# Editing an antibody against a DUF2283 protein

The starting design is an antibody Fv set against a DUF2283 domain-containing protein from Chloroflexota.

Target: MEIKYDAKTDMMYIRFNNKKVHMNEVTADDSVVLDLAEDDTVVGIELISPSRYVDNVEEMAFRYTAKDAPAPGAGSTG

Starting design: VH: QVQLKESGPGLVAPSQSLSITCTVSGFSLTDKAIHWVRQPPGKGLEWLGIILKRGDTFYDSALMSRLSISKDNSKSQVFLKMNSLQSTDTAMYYCASDIGDGSLAMAYWGQGTLVTVSA VL: DVLMTQTPLSLPVSLGDQASISCRSSQILDYPFGGKNVEWYLQKPGQSPKLLIYKHSKRFSGVPDRFSGSGSGTDFTLKISGVEAEDLGVYYCFQTSVPLGTFGGGTQLEIK

Predicted structure:
């Protein structure tokens, strides 16, 4: 997964796979664009003006929870 | 009934600024994006820029230093301003609203307003 | 920036013929930043442009079935089966890399 942010245009691009983009679809509020392959697989998304709704476009965290991890709230100890 | 109407100055002197108002009816500017397009006499269509529902603006790269698009949702008005006019800016100016349906395609157009830049 | 090349510049036809108009981008747009939709517009003399086709091949409401769009990659085509007098005018393709867009140079459809 590759993420690019262009501060000049305030556009963020997130690519999920290496398929060619054929067409795009704009969400109802014009904030997100889906980039679609010819088979309608989502290749990536584009965030329009993400600085308006992302707390910090220069920072990200990745947290992975394994399938066998304990369920949250089942007697967890902080 | 969706309608758009452009209102501009007609004749403008070189080096001055152009201001055009697009007045819309039949929809809210919070529900549609508005494009600006121009057409020099006898020539093709040129896309200028867009204002999205939420107010974000994007411009043709060659013109972005001279263009500004803004809107007033409560008055149903969208504004195009262009600075440092040249005779090559003489054109019919159009505003157009998007189709929706996951697309920004220009479904509804105003009648256009002619702006002539002449000394 | 991508240039859109539209061919032919002038297309004389007889009424009832099939017409075909080509629209090509100057570069292959394989980047995740370059997703695009192709649209087709008709401008009749003295009128504002009118949307015919969007999302490559979807007809706008009220557009007759004789209009069809197709294509992929860099090459797109508008076809008109059975040209009628009301179809005469200038056809423009429009390519959008949302939210930006670019018009092709136009094709004049005219009667022989």
């Amino acid at each position: 997964m590759e993420i690019k942010y262009d501060a000049k245009t305030d556009m963020m691009y997130i690519r999920f796979n290496n398929k060619k983009v054929h067409m795009n679809e704009v969400t109802a509020d014009d904030s997100v664009v889906l980039d679609l392959a010819e088979d309608d697989t989502v290749v990536g998304i584009e965030l329009i003006s993400p600085s308006r709704y992302v707390d910090n476009v220069e920072e990200m965290a990745f947290r992975y929870t394994a399938k066998d991890a304990p369920a949250p709230g089942a007697g967890s100890t902080g | 009934q969706v309608q758009l109407k452009e209102s501009g100055p007609g004749l403008v002197a070189p080096s001055q600024s152009l201001s055009i108002t697009c007045t819309v009816s039949g929809f809210s500017l919070t529900d549609k994006a508005i494009h600006w397009v121009r057409q020099p006499p006898g020539k093709g269509l040129e896309w200028l820029g867009i204002i999205l529902k939420r107010g974000d603006t994007f411009y043709d790269s060659a013109l972005m230093s001279r263009l500004s698009i803004s809107k007033d949702n409560s008055k149903s008005q969208v504004f195009l301003k262009m600075n440092s006019l040249q005779s090559t800016d003489t054109a019919m100016y159009y505003c157009a609203s998007d189709i929706g349906d996951g697309s920004l395609a220009m479904a509804y157009w105003g009648q256009g307003t002619l702006v002539t830049v002449s000394a | 920036d991508v240039l859109m090349t539209q061919t032919p510049l002038s297309l004389p036809v007889s009424l009832g013929d099939q017409a075909s108009i080509s629209c090509r981008s100057s570069q292959i747009l394989d980047y995740p930043f370059g997703g695009k939709n192709v649209e087709w517009y008709l401008q009749k003399p003295g009128q504002s442009p009118k949307l015919l086709i969007y999302k490559h091949s979807k007809r706008f409401s009220g557009v007759p079935d004789r209009f069809s769009g197709s294509g992929s990659g860099t090459d797109f085509t508008l076809k008109i089966s059975g040209v009628e007098a009301e179809d005469l005018g200038v056809y423009y393709c429009f390519q959008t890399s949302v939210p930006l867009g670019t018009f092709g140079g136009g094709t004049q459809l005219e009667i022989k």

Heavy-chain CDR-H2 meets the target's Asp30, Met11, Ile48 and Arg52. CDR-H3 and the light chain follow the target strand from His22 to Val26, with further light-chain contact at Tyr13.

All structures and binding outcomes here come from modelling, not measurement. Numbering is sequential along each chain. Each mutant is made from the best design so far, the template, and compared with it.

## Heavy-chain Arg54Glu/Asp56Gln/Gly102Trp, light-chain His56Gln

In CDR-H2, Arg54 and Asp56 bond to target Arg52. Gly102 (CDR-H3) bonds to target Val26, and His56 (CDR-L2) to target His22. What does replacing them do?

Prediction: The mutant ranks far lower, with no reliable pose. Losing Asp56's salt bridge may contribute.

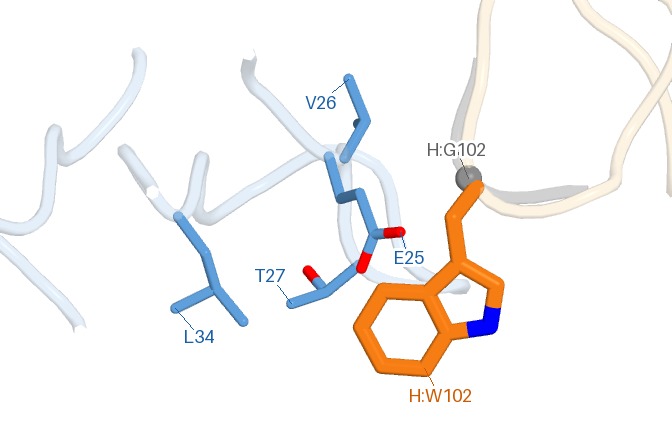
Heavy-chain Gly102Trp near target Glu25, Val26 and Thr27, with the old side chain gray, the new orange and the target blue. Only one of the repeated predictions is pictured each time, with dashes for its possible hydrogen bonds; the text goes by what most predictions agree on, which may be fewer bonds.

## Heavy-chain Asp56Leu, light-chain Phe33Trp

Asp56 bonds to target Ser49 and Arg52, while Phe33 (CDR-L1) rests against target Tyr13. How do leucine and a larger ring fare?

Prediction: This is a much poorer predicted binder, and its placement is uncertain. Leucine cannot make aspartate's polar bonds, and tryptophan may fit badly.

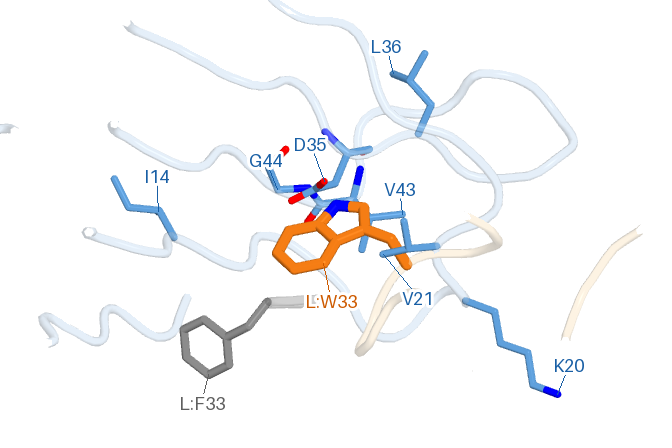
Light-chain Phe33Trp, laid onto the template's pose, near target Val21, Asp35 and Val43.

## Heavy-chain Arg54Lys/Leu104Ile

Arg54 bonds to target Arg52 through its backbone, and Leu104 (CDR-H3) grazes target Val26 and Asp30. Do conservative swaps matter?

Prediction: The ranking is essentially unchanged, so the template stays. Lys54 gains a salt bridge to target Asp29 and a hydrogen bond to Ser31, perhaps offsetting the lost backbone bond. Ile104 only brushes target Val26.

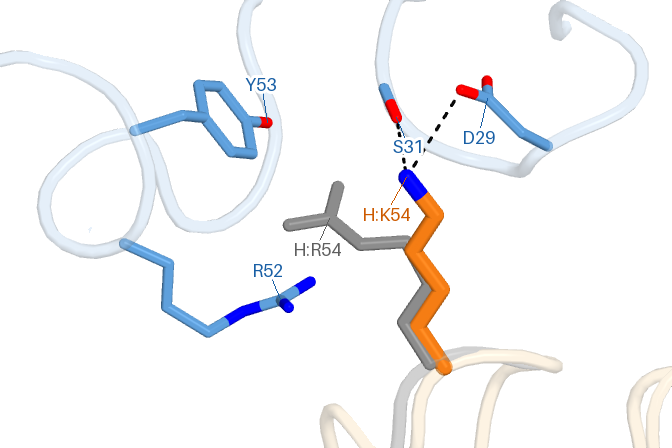
Heavy-chain Arg54Lys near target Asp29, Ser31 and Arg52.

## Heavy-chain Arg54Ser/Phe58Met, light-chain Phe33Ser/Lys36Leu

Phe58 (CDR-H2) covers target Met11 and Ile48, and Lys36 (CDR-L1) skims target His22 to Asn24. What if they change along with Arg54 and Phe33, which meet target Arg52 and Tyr13?

Prediction: The modelled interaction gets much weaker, leaving no dependable pose. Removing both rings plausibly sacrifices hydrophobic contact.

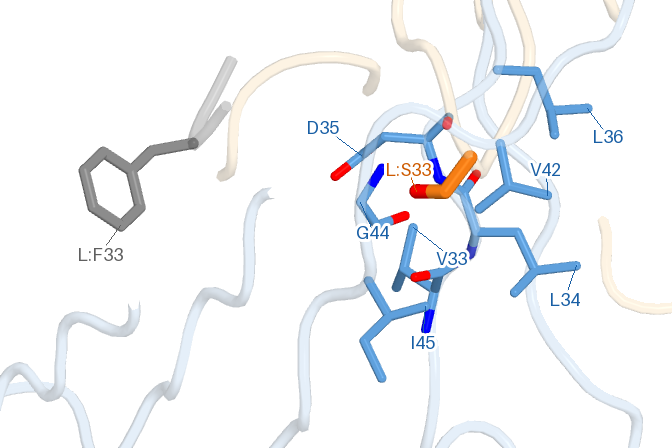
Light-chain Phe33Ser, laid onto the template's pose, near target Leu34, Asp35 and Gly44.

## Heavy-chain Gly102Val, light-chain Tyr31Asn

Gly102 pairs backbone to backbone with target Val26, while Tyr31 (CDR-L1) has no lasting target contact. What do valine and asparagine bring?

Prediction: The mutant ranks far lower and cannot be placed reliably. Branched, nonpolar valine may sit badly beside target Glu25, or Tyr31 may support its own loop.

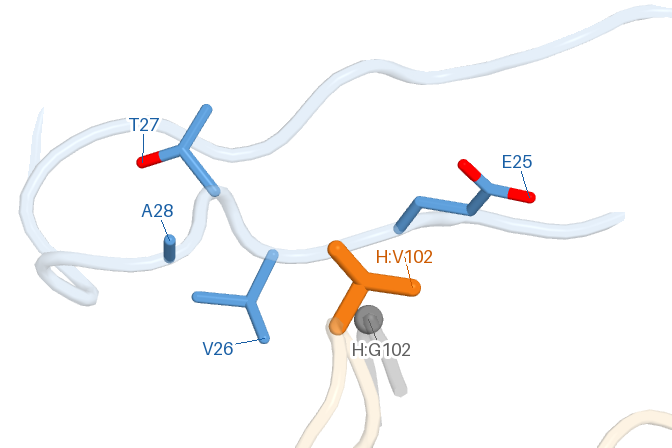
Heavy-chain Gly102Val near target Glu25, Val26 and Thr27.

## Heavy-chain Ala33Arg/Gly102Asn, light-chain Pro32Phe/Gly35Ala

Ala33 (CDR-H1) grazes target Asp30, and Gly102 bonds to target Val26. In CDR-L1, Pro32 skims target Tyr13, Arg15 and Asp35, and Gly35 bonds to target Asn24. Is there room for larger residues?

Prediction: The modelled interaction gets stronger, and this becomes the template. Arg33 forms a salt bridge with target Asp30, where heavy-chain Asp98 no longer brings a like charge close. Asn102 keeps the backbone bond and meets target Glu25. Phe32 spreads over target Glu2, Lys4 and Tyr13 to Arg15, while Ala35 loses glycine's bond. Charge pairing and broader contact probably help, though no edit is isolated.

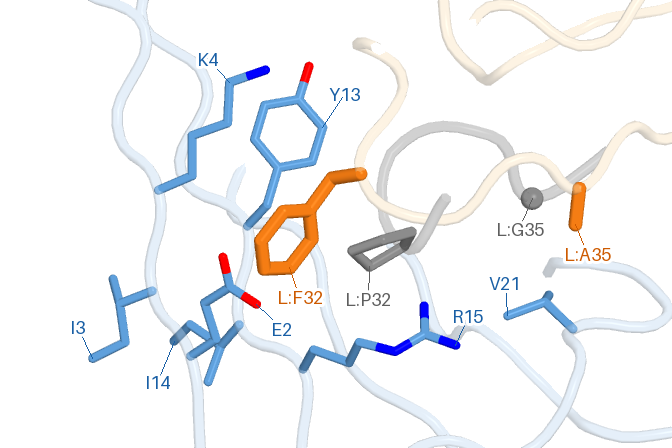
Light-chain Pro32Phe/Gly35Ala near target Glu2, Lys4, Tyr13 and Val21.

## Heavy-chain Arg33His/Phe58His

Arg33 pairs with target Asp30, and Phe58 lies against target Thr9, Met11 and Ile48. Can histidine serve at both?

Prediction: The result is a far poorer predicted binder with no trustworthy pose. Histidine is mostly uncharged and more polar than phenylalanine, so it may fill neither role.

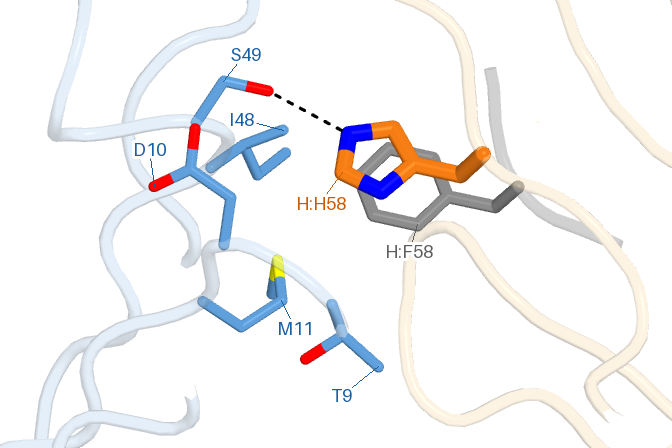
Heavy-chain Phe58His near target Thr9, Met11 and Ile48.

## Heavy-chain Gly55Ala/Asp56Gln/Asp101Tyr, light-chain Phe33Asn

Gly55 (CDR-H2) grazes target Arg52, Asp56 pairs with it, and Asp101 (CDR-H3) has no steady contact. Phe33 now touches a broad target patch including Tyr13, Val21 and Glu46. What follows from changing them?

Prediction: The ranking falls sharply and the pose is unresolved. Giving up both a salt bridge and a well-surrounded ring is a likely cause.

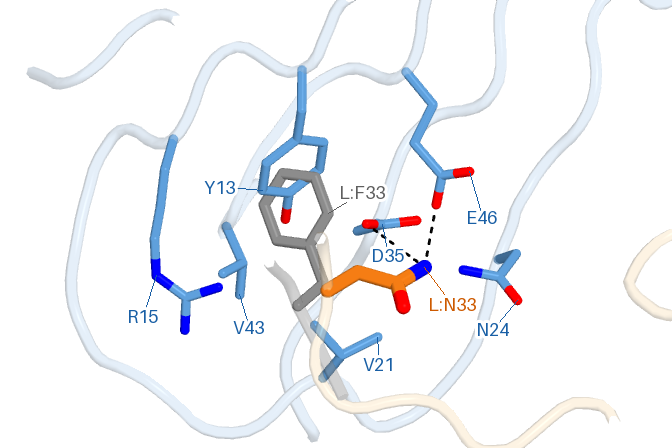
Light-chain Phe33Asn near target Tyr13, Arg15, Val21 and Glu46.

## Heavy-chain Arg33Ile/Gly55Pro/Leu104Met, light-chain Lys55Asp

Arg33 and Lys55 (CDR-L2) pair with target Asp30 and Glu25, respectively. Gly55 skims target Arg52, and Leu104 leans on target Val26. How does this combination compare?

Prediction: The modelled interaction gets far weaker, without a reliable pose. Neither salt bridge can form, and aspartate may repel target Glu25.

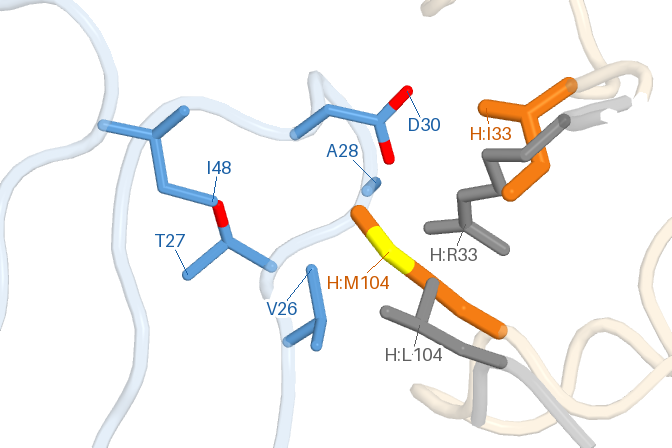
Heavy-chain Arg33Ile/Leu104Met near target Val26, Ala28 and Asp30.

## Heavy-chain Arg33Trp, light-chain Ala35Met

Arg33 pairs with target Asp30, while Ala35 lightly touches target Val21, His22 and Asn24. What do bulky hydrophobic residues offer?

Prediction: This mutant ranks much lower. Trp33 contacts target Val26 and hydrogen-bonds to Asp30, and Met35 reaches target Val21. These gains apparently cannot replace the salt bridge and CDR-H2's lost contacts from Leu52 to target Ile48 and Phe58 to target Thr9.

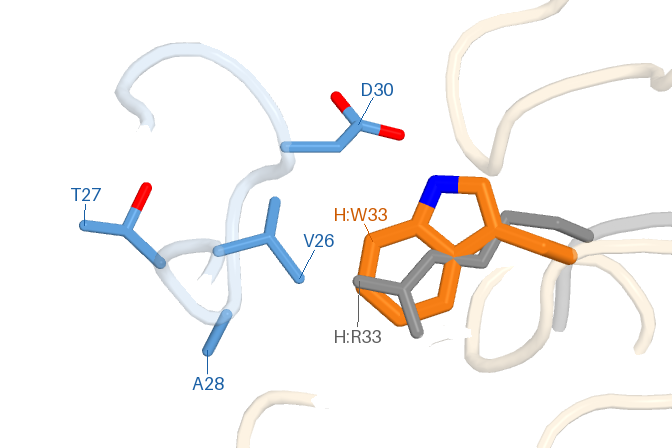
Heavy-chain Arg33Trp near target Val26 and Asp30.

## Light-chain Val38Ser/Leu100Ser

Neither Val38 (CDR-L1) nor Leu100 (CDR-L3) steadily touches the target. Does serine make a difference?

Prediction: This is a better predicted binder and the new template. The serines make no steady target contact either, so contacts do not explain the gain.

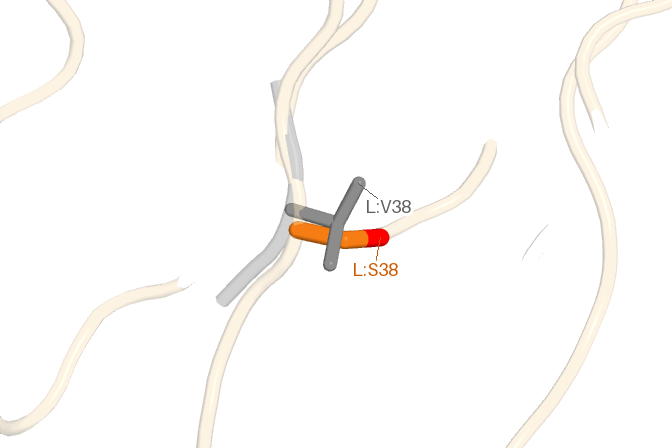
Light-chain Val38Ser, with no target residue close enough to draw.

## Heavy-chain Phe58Met, light-chain Ala35Phe

Phe58 spans target Thr9, Met11 and Ile48, and Ala35 brushes target Val21. What happens with methionine and phenylalanine in their places?

Prediction: The modelled interaction gets weaker. Met58 retains only target Met11, Phe35 still just brushes target Val21, and heavy-chain Arg54 loses a bond to target Asp30's backbone. A flexible chain seems to cover this patch less well than the ring.

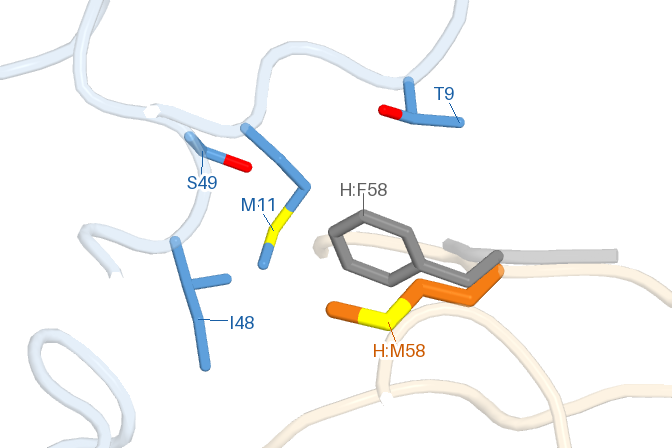
Heavy-chain Phe58Met near target Thr9, Met11 and Ile48.

## Light-chain Ser38Pro/Thr96Ser

Ser38 makes no steady target contact, and Thr96 (CDR-L3) grazes target Asn24. How do these peripheral edits fare?

Prediction: The mutant ranks lower, and its pose shifts. Neither new residue holds the target. Despite fresh contacts elsewhere, heavy-chain Arg33 and Asn102 lose packing against target Asp30 and Glu25. Proline may be reshaping CDR-L1.

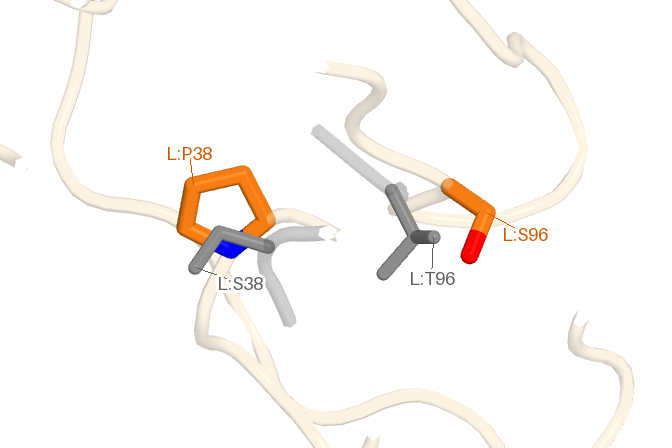
Light-chain Ser38Pro/Thr96Ser, with the template laid onto the new pose and no target residue close enough to draw.

## Heavy-chain Phe58Leu, light-chain Phe33Lys

Phe58 covers target Thr9, Met11 and Ile48, and Phe33 the target patch around Tyr13 and Val21. Can leucine and lysine take over?

Prediction: They give a poorer predicted binder. Leu58 keeps only target Met11. Lys33 forms a salt bridge with target Asp6 but approaches the like charge of Lys4. Lost ring packing probably outweighs the new contacts.

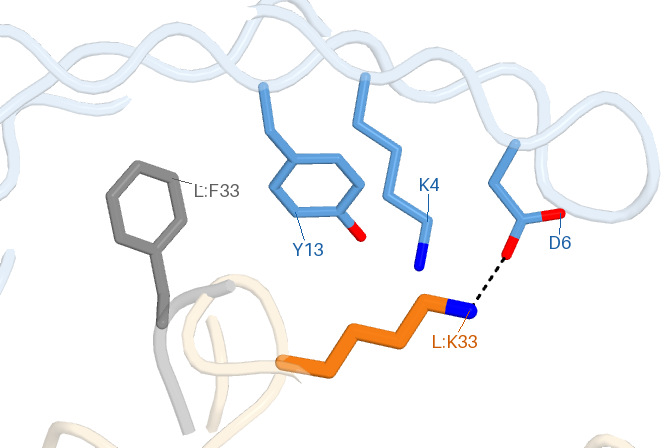
Light-chain Phe33Lys near target Lys4, Asp6 and Tyr13, with the template laid onto the new pose.

## Heavy-chain Ser103Thr, light-chain Pro99Ser

Ser103 (CDR-H3) skims target Val26, and Pro99 (CDR-L3) rests on target Met11. What do threonine and serine change?

Prediction: The mutant ranks higher and becomes the template. Thr103 has no steady contact, and Ser99 only grazes target Tyr13. Light-chain Phe32 and Phe33 shed some contacts, but Ala35 settles against target Met23 and bonds to Asn24, suggesting an indirect benefit.

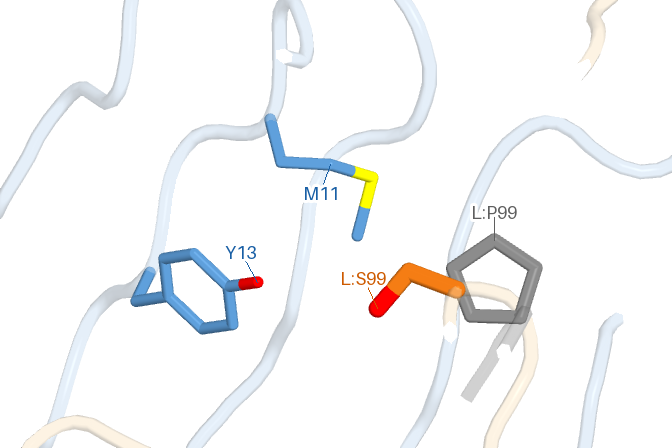
Light-chain Pro99Ser near target Met11 and Tyr13.

## What the target wants

The best design carries heavy-chain Ala33Arg/Gly102Asn/Ser103Thr and light-chain Pro32Phe/Gly35Ala/Val38Ser/Pro99Ser/Leu100Ser. It is a far better predicted binder than the start, with a moderately confident interface.

Final design: VH: QVQLKESGPGLVAPSQSLSITCTVSGFSLTDKRIHWVRQPPGKGLEWLGIILKRGDTFYDSALMSRLSISKDNSKSQVFLKMNSLQSTDTAMYYCASDIGDNTLAMAYWGQGTLVTVSA VL: DVLMTQTPLSLPVSLGDQASISCRSSQILDYFFGAKNSEWYLQKPGQSPKLLIYKHSKRFSGVPDRFSGSGSGTDFTLKISGVEAEDLGVYYCFQTSVSSGTFGGGTQLEIK

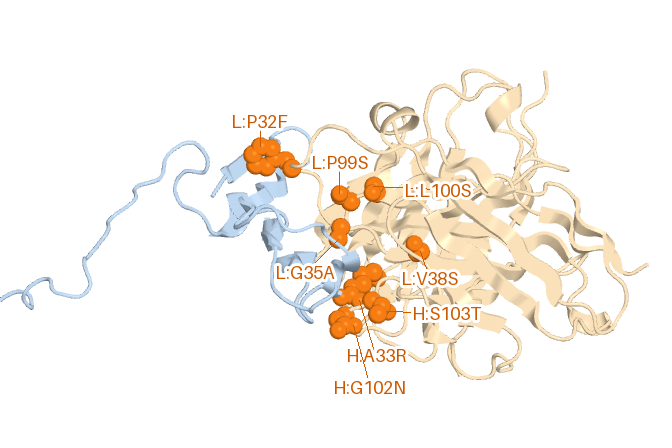
The final complex, target pale blue and binder pale orange, with side chains that differ from the start as orange spheres.

The predictions favor complementary charges: heavy-chain Arg33 and Asp56 against target Asp30 and Arg52, and light-chain Lys55 and Asp30 against target Glu25 and Lys4. They favor hydrogen bonds along the target's His22 to Val26 strand, supplied by heavy-chain Asn102 and light-chain Asn37, His56 and the backbone of a small residue at 35.

They also favor rings, with heavy-chain Phe58 over target Met11 and Ile48, and light-chain Phe32 over target Glu2 to Lys4. Light-chain Phe33 is not among the main final contacts, yet every mutant replacing it ranks lower.

Since edits always come in groups, individual effects remain inferences. With that caveat, the predictions argue against removing the salt bridges, replacing heavy-chain Phe58 or light-chain Phe33, and putting large hydrophobic side chains at heavy-chain 102 or light-chain 35.